# A helical minibinder against the β-strand face of a DUF1876 protein

An exposed phenylalanine, with several histidines nearby, distinguished this site on the β-strands of the target, a DUF1876 domain-containing protein from Actinomycetes.

Target sequence: MSTVHTWHVTLNVFDHEDGTAAHAVLTTGDGTVEGHGHARRNPHDLEVPEIGDEVAAARALHDLGVELLKLASRDIAAVQKQDVRLQR

Starting minibinder, 94 residues: SYLRALESLVREASEDLARTESGRRVKRFVSGFSLREKARTVAVAIISAARQPGARSEYERMALAIIAGVEDPEARRELVRLAREELERYERSQ

The two are predicted to dock like this:
């Protein structure tokens, strides 16, 4: 009986000279949230593009999660400020 | 068209955009990219903006910031030329 909300995340992963960069965009019905991540190439480890891709992508998703929580915290603070005013 | 979108973004790019927090994050994101890699990123952003309408502004801001971040006029012209090549190649593959 609960409603299902489906959100979409697009990841773009860019390999470049010094490593891998990833950009994540979360699209909801109400707006968007972004995250960015990097993975540097370690010259002593073998260059393995799939591993760098995964690390950069994971960091972008983690950054996106942090940004999403900031929005949630802002919304909670706004509601609490309103509640304090009404209790007056 | 993608090419018209590129032309519009080139006209809209400004140093003020590059100095915003969003622009600084993009500049950091592409730090170390060659001019060709930056151009490919611009092309991908334009394509993504068209394919993901709900995130169009985010992708367009990324492209704008990359273009604005290339301050040398000759390098910027080359960036735009390379981005156009990438977009034309993509269109032919459709």
């Amino acid at each position: 009986m609960s409603t299902v909300h489906t959100w979409h995340v697009t990841l773009n992963v860019f390999d470049h000279e010094d490593g891998t960069a990833a950009h994540a965009v979360l699209t909801t019905g109400d707006g968007t949230v972004e995250g960015h991540g990097h993975a540097r190439r370690n010259p002593h480890d073998l260059e393995v593009p799939e591993i760098g891709d995964e690390v950069a992508a994971a960091r972008a998703l983690h950054d996106l999660g942090v940004e999403l929580l900031k929005l949630a915290s802002r919304d909670i603070a706004a509601v609490q400020k309103q509640d304090v005013r009404l209790q007056r | 068209s993608y090419l018209r979108a590129l032309e519009s973004l080139v006209r809209e790019a400004s140093e003020d955009l590059a100095r915003t927090e969003s622009g600084r994050r993009v500049k950091r994101f592409v730090s170390g990219f060659s001019l060709r890699e930056k151009a490919r990123t611009v092309a991908v952003a334009i394509i993504s903006a068209a394919r993901q309408p709900g995130a169009r502004s985010e992708y367009e801001r990324m492209a704008l910031a990359i273009i604005a971040g290339v301050e040398d006029p000759e390098a910027r012209r080359e960036l735009v030329r390379l981005a156009r090549e990438e977009l034309e190649r993509y269109e032919r593959s459709q």

Every structure and binding effect described here was computed, not measured. Each mutant was made from the current lead, initially the starting design, and compared with it.

## The aromatic center and its flanks

Phe33Tyr + Val44Leu changed two binder residues resting on that phenylalanine, target Phe14; Phe33 also touched target His16 and Ala21. The mutant was predicted to bind far worse and could not be placed reliably on the target. The added hydroxyl or the longer aliphatic chain may have crowded Phe14.

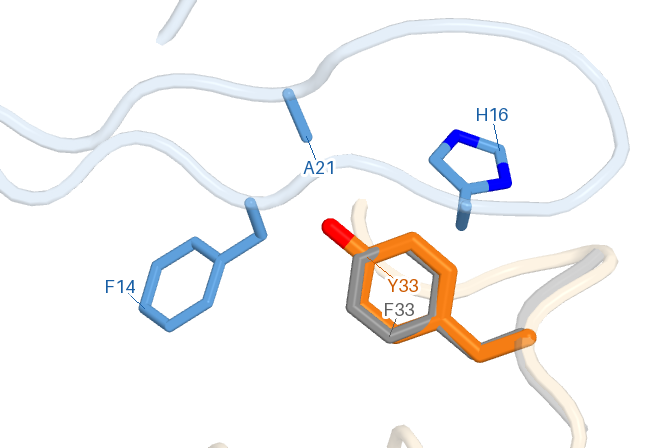
Phe33Tyr overlaid on the lead's pose, with the old side chain gray, the new one orange, and target Phe14, His16 and Ala21 blue. Each close-up shows one of several predicted models, with close polar atoms joined by dashes; the description keeps to bonds found in a majority of the models.

Arg25Tyr + Tyr59Gln replaced an arginine salt-bridged to target Asp63 and a ring lying against target His23 and Val25. The pair ranked far lower, with no dependable binding geometry. Losing either the charge pair or the broad aromatic surface could have been responsible.

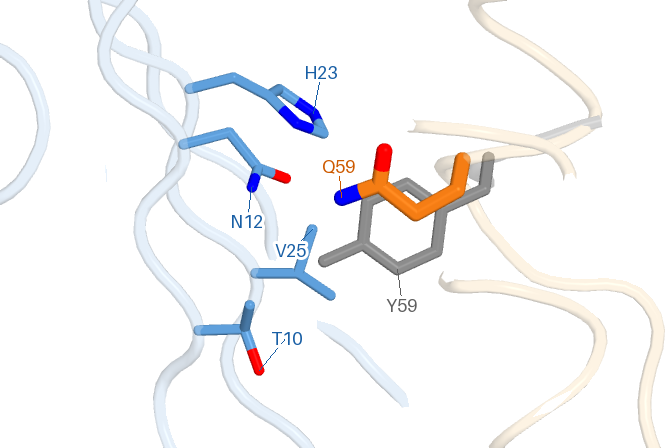
Tyr59Gln overlaid on the lead's pose, near target His23 and Val25.

In Phe29Ser + Ser48Gln, the original serine only grazed target Asn12. Binder Phe29, however, contacted target Phe14, Ala21, Ala22, His23, His36 and His38, with a backbone hydrogen bond to His38. The mutant came out far behind in the prediction, and its placement was uncertain. Serine probably left the ring's space unfilled, although the glutamine may have contributed.

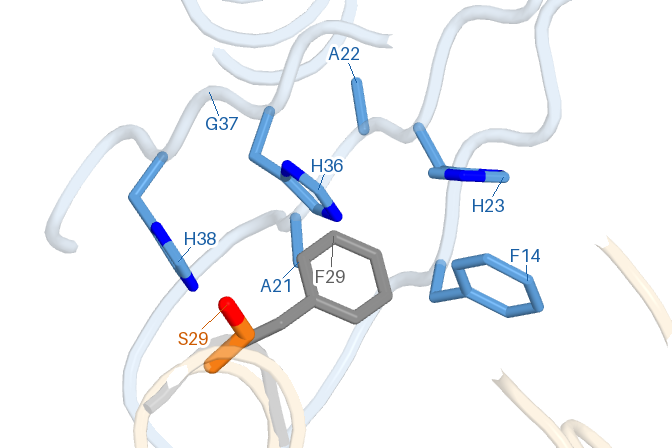
Phe29Ser overlaid on the lead's pose, among target Phe14, His23, His36 and His38.

## The edge at target Thr32 and Glu34

Glu58Ser altered a helix 5 residue that hydrogen-bonded to target Thr32 and lay against both Thr32 and Glu34. It was predicted to strengthen binding and became the current lead. Serine kept the hydrogen bond and no longer touched Glu34, so the gain likely came from relieving repulsion between two carboxylates.

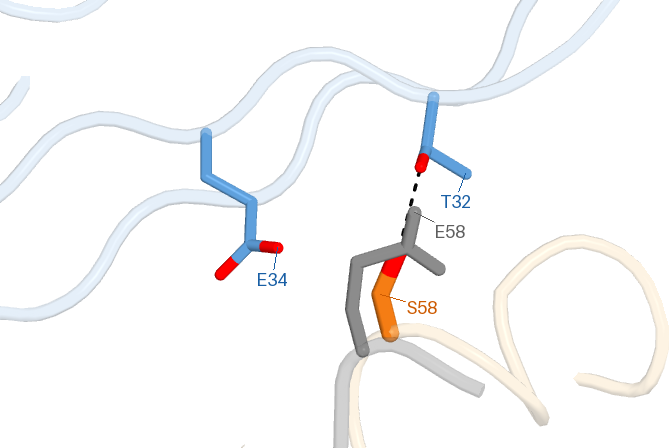
Glu58Ser beside target Thr32 and Glu34.

Ala55Lys + Ser58Tyr changed that serine and a loop alanine that lightly brushed target Val25, Thr27 and Thr32. The combination was predicted to be strongly deleterious. No reliable complex emerged, perhaps because this edge had too little room for one or both larger side chains.

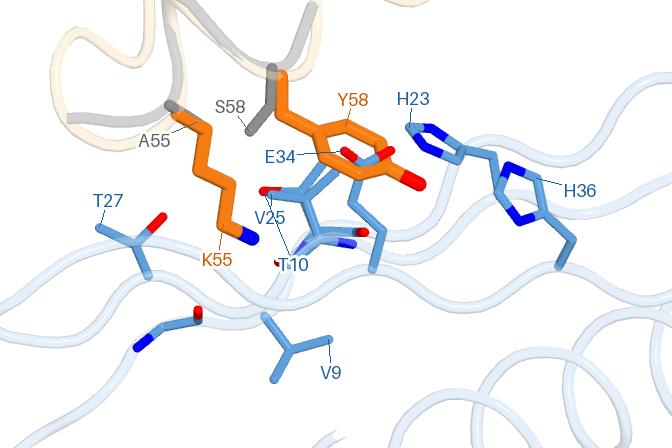
Ala55Lys + Ser58Tyr overlaid on the lead's pose, near target Val25, Thr27 and Glu34.

## Around the target's histidines

Glu37Lys reversed the charge of a helix 4 residue that leaned on target His16 and hydrogen-bonded to the backbone of Glu17. It ranked far lower, without a well-defined bound arrangement. A carboxylate can accept a hydrogen bond from a backbone amide and lysine cannot, which plausibly explained the loss.

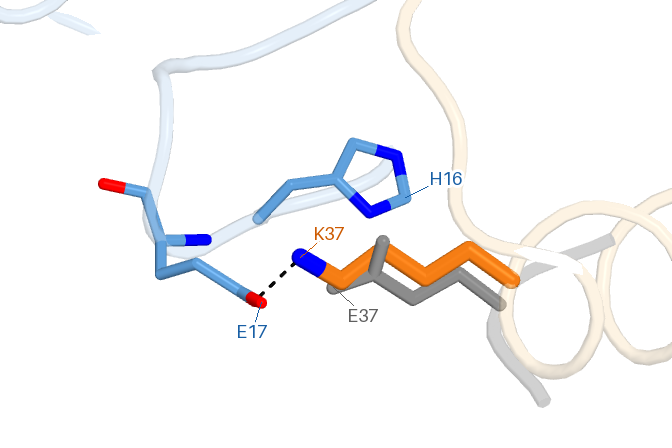
Glu37Lys beside target His16 and Glu17.

Ser22Tyr + Phe29His changed a helix 3 serine with no lasting target contact and the ring nestled between target Phe14 and the histidines. Predicted binding was much weaker, and the binder's position was unresolved. The smaller, more polar histidine may have filled the space poorly, though an effect of the tyrosine could not be excluded.

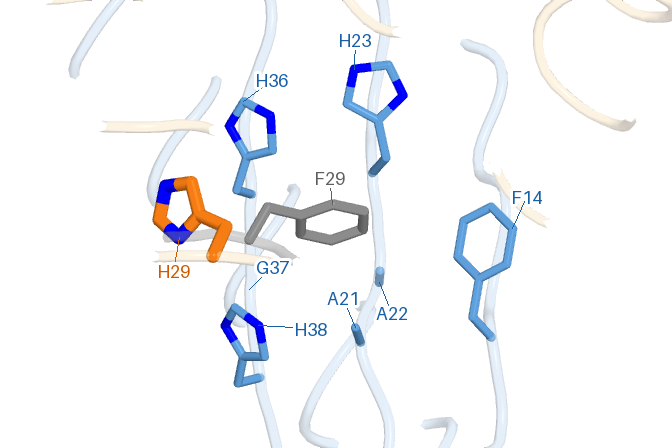
Phe29His overlaid on the lead's pose, among target Phe14, His23, His36 and His38.

Met62Phe replaced a flexible helix 5 side chain resting on target His23. This mutant came out ahead in the prediction and was carried forward with Ser58. Phe62 touched the same histidine, and elsewhere binder Ser48 gained a hydrogen bond to target Asn12. A rigid, flat ring may have matched the imidazole better than methionine did.

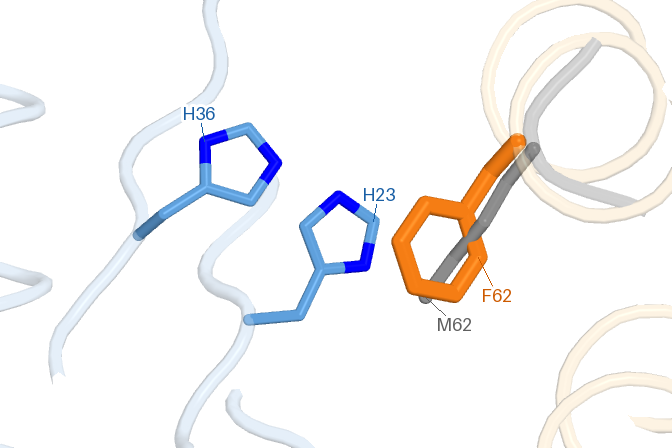
Met62Phe beside target His23 and His36.

## The binder's helix 5 and the preceding loop

Leu64Met, at a position without persistent target contact, was predicted to be neutral and was not kept. Methionine did not engage the target either, which probably explained the indifference.

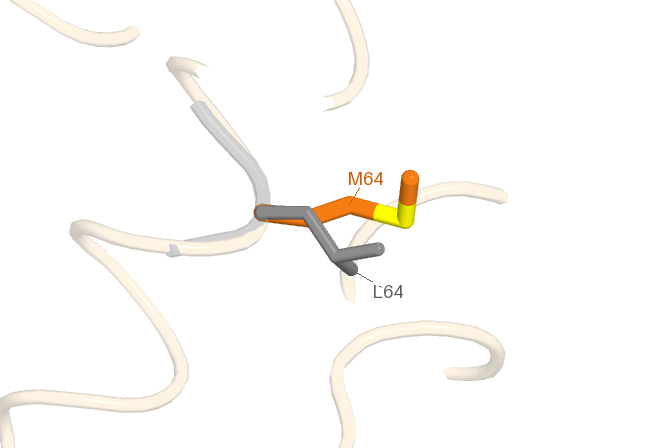
Leu64Met, with no target residue close enough to be drawn.

Phe29Tyr + Tyr59Gly added a hydroxyl to the central ring beside target Phe14 and removed the side chain covering target His23 and Val25. The mutant ranked far below the current lead and had no trustworthy placement. Glycine offers little packing and tends to destabilize helices, while the hydroxyl may have been hard to bury.

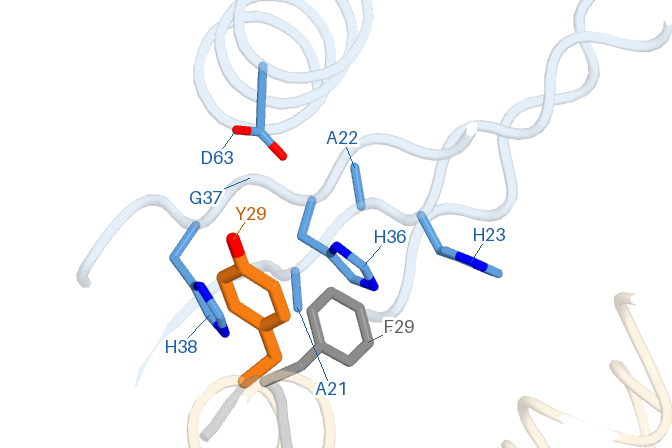
Phe29Tyr overlaid on the lead's pose, near target His23, His36, His38 and Asp63.

Gly54Asp gave a side chain to a loop residue that scarcely reached target Thr27 and Thr32. Predicted binding was essentially unchanged, so glycine stayed. Aspartate did settle against Thr27, but this peripheral contact apparently brought little net benefit.

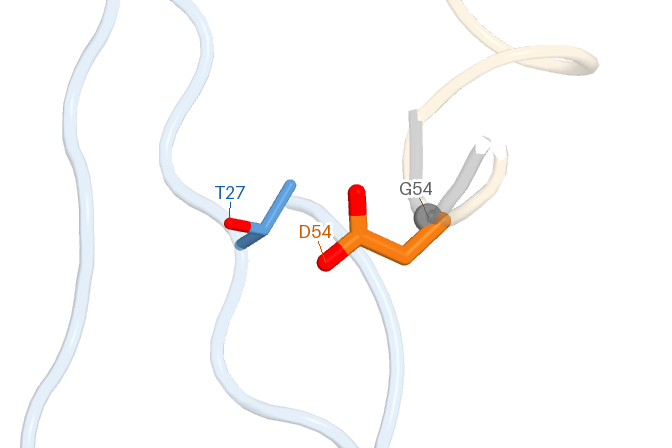
Gly54Asp beside target Thr27.

Glu37Asp + Tyr59His shortened the acid at target His16 and Glu17 and shrank the ring on target His23 and Val25. Together they were predicted to weaken binding greatly. Asp37 still touched His16 but lost the bond to the Glu17 backbone, and His59 contacted target Thr10 and Val25 but left His23. Shorter reach at either position could have been the cause.

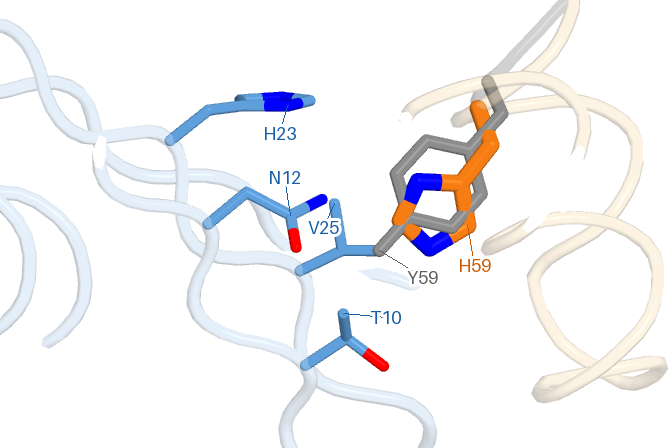
Tyr59His among target Thr10, Asn12, His23 and Val25.

Ala55Tyr enlarged the loop alanine that skimmed target Val25, Thr27 and Thr32. It fell far behind in the prediction. The tyrosine lay against target His8, Thr10, Val25 and Thr27 and hydrogen-bonded to the His8 backbone, while binder Tyr59 gained hydrogen bonds to target Thr10 and Asn12. However, binder Phe33 lost its packing against target Phe14, binder Val44 left target Asn12, and binder Gln52 lost its hydrogen bond to target Thr10. The bulky ring seemingly shifted the binder, buying contacts at the rim at the center's expense.

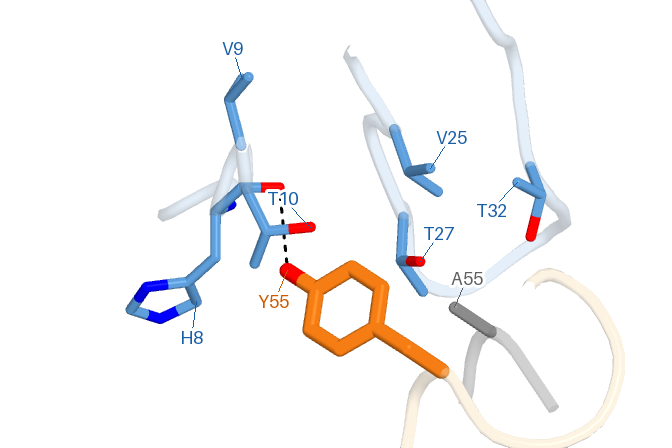
Ala55Tyr among target His8, Thr10, Val25 and Thr27.

## Across the strands to the target's helix

Phe29Tyr + Phe62Met hydroxylated the central ring near target Phe14 and restored methionine at a position touching target His23. The mutant was predicted to bind much worse, with no clear docking arrangement. Methionine had already ranked below phenylalanine here, so the tyrosine could not be assigned the whole loss.

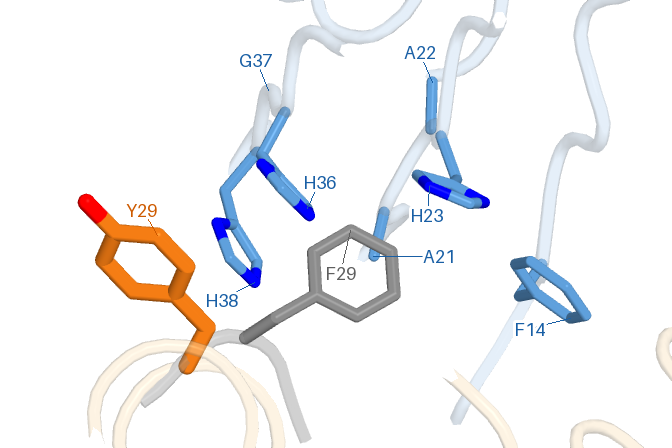
Phe29Tyr overlaid on the lead's pose, among target Phe14, Ala21, His23 and His38.

Thr41Ala + Ser58Ala trimmed a helix 4 threonine touching target Phe14 and the serine hydrogen-bonded to target Thr32. The pair was predicted to be beneficial, and both mutations joined the current lead. Ala41 still touched Phe14, and Ala58 rested on Thr32 without the hydrogen bond. Alanine favors helices and has no hydroxyl to strip of water, which could have helped at either position.

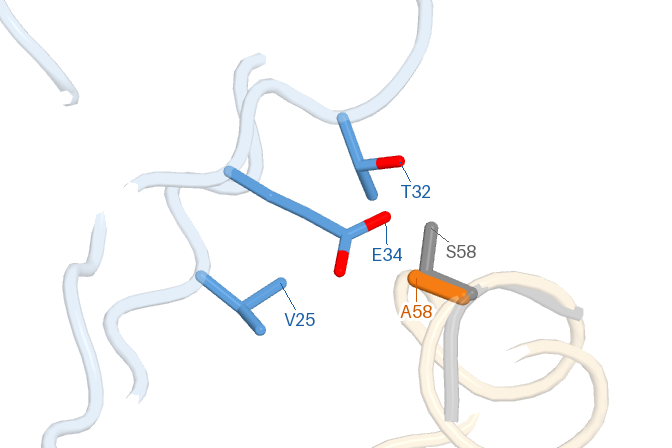
Ser58Ala near target Val25, Thr32 and Glu34.

Arg25His replaced a helix 3 arginine that by then touched target His36 and formed salt bridges with target Asp63 and Glu67. It ranked about level with the current lead, which kept arginine. His25 touched and hydrogen-bonded to His36, while both salt bridges and binder Ala58's contact with target Thr32 disappeared. The new bond may have compensated, or the salt bridges may have contributed little.

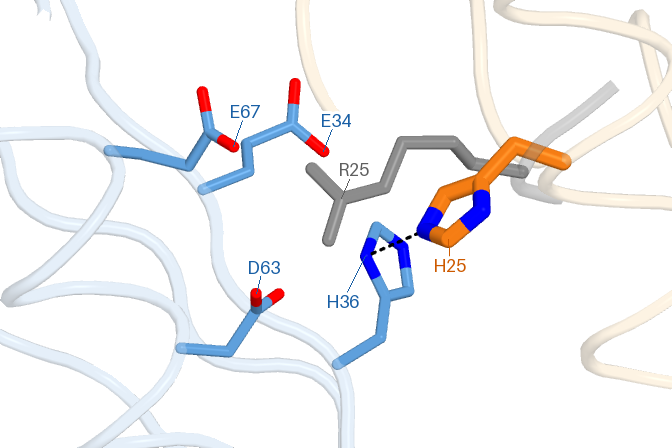
Arg25His near target His36, Asp63 and Glu67.

Phe29Tyr + Tyr59Val altered the central ring among the target's histidines and the tyrosine on target His23 and Val25. The prediction placed this mutant far behind, with no credible bound structure. Short, β-branched valine probably replaced the ring poorly and suited the helix less. Phe29Tyr never appeared alone, so its own cost remained unknown.

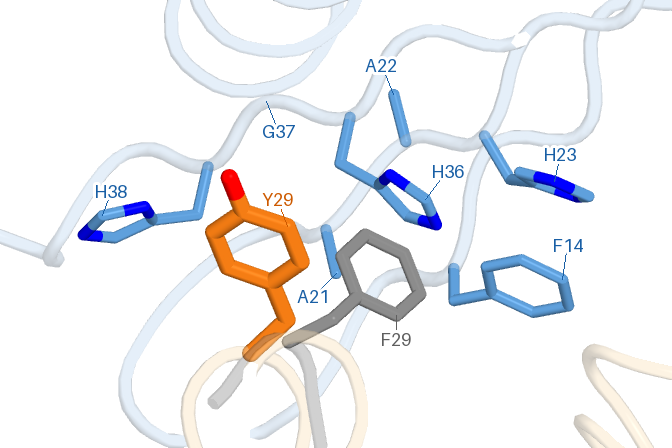
Phe29Tyr among target Phe14, His23, His36 and His38.

## The whole interface

The best design overall carried Thr41Ala + Glu58Ala + Met62Phe. It ranked far higher than the start, and its interface was modelled with confidence.

Final sequence: SYLRALESLVREASEDLARTESGRRVKRFVSGFSLREKARAVAVAIISAARQPGARSAYERFALAIIAGVEDPEARRELVRLAREELERYERSQ

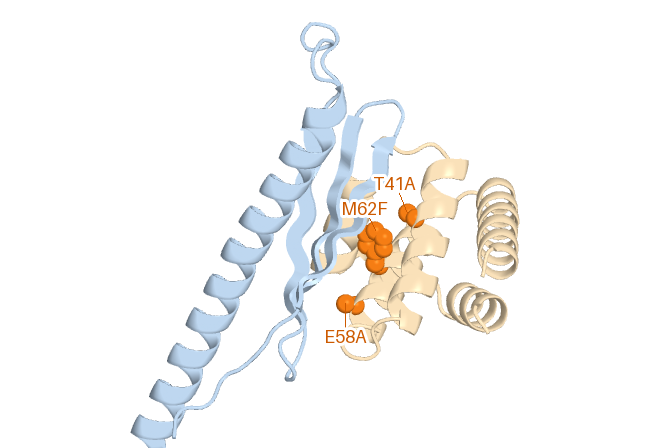
The final complex, with the target pale blue, the binder pale orange, and side chains that differ from the start as orange spheres.

The predictions favored a binder that covered the target's strands with aromatic rings: Phe29 and Phe33 around target Phe14, and Tyr59 and Phe62 on target His23. Only Phe62 was tested in isolation, but every mutant that altered one of the other three ranked far lower. Binder position 37 appeared to need a hydrogen-bond acceptor with glutamate's reach to the target backbone.

Compact, uncharged side chains were favored around those rings: Ala41 and Val44 at target Phe14, and Ala55 and Ala58 near target Thr32. Binder positions 25, 54 and 64 each tolerated the one substitution tried alone. The predictions argued against an acid facing target Glu34, lysine at binder position 37, smaller replacements for the central rings, and bulk at binder position 55, even when it added contacts.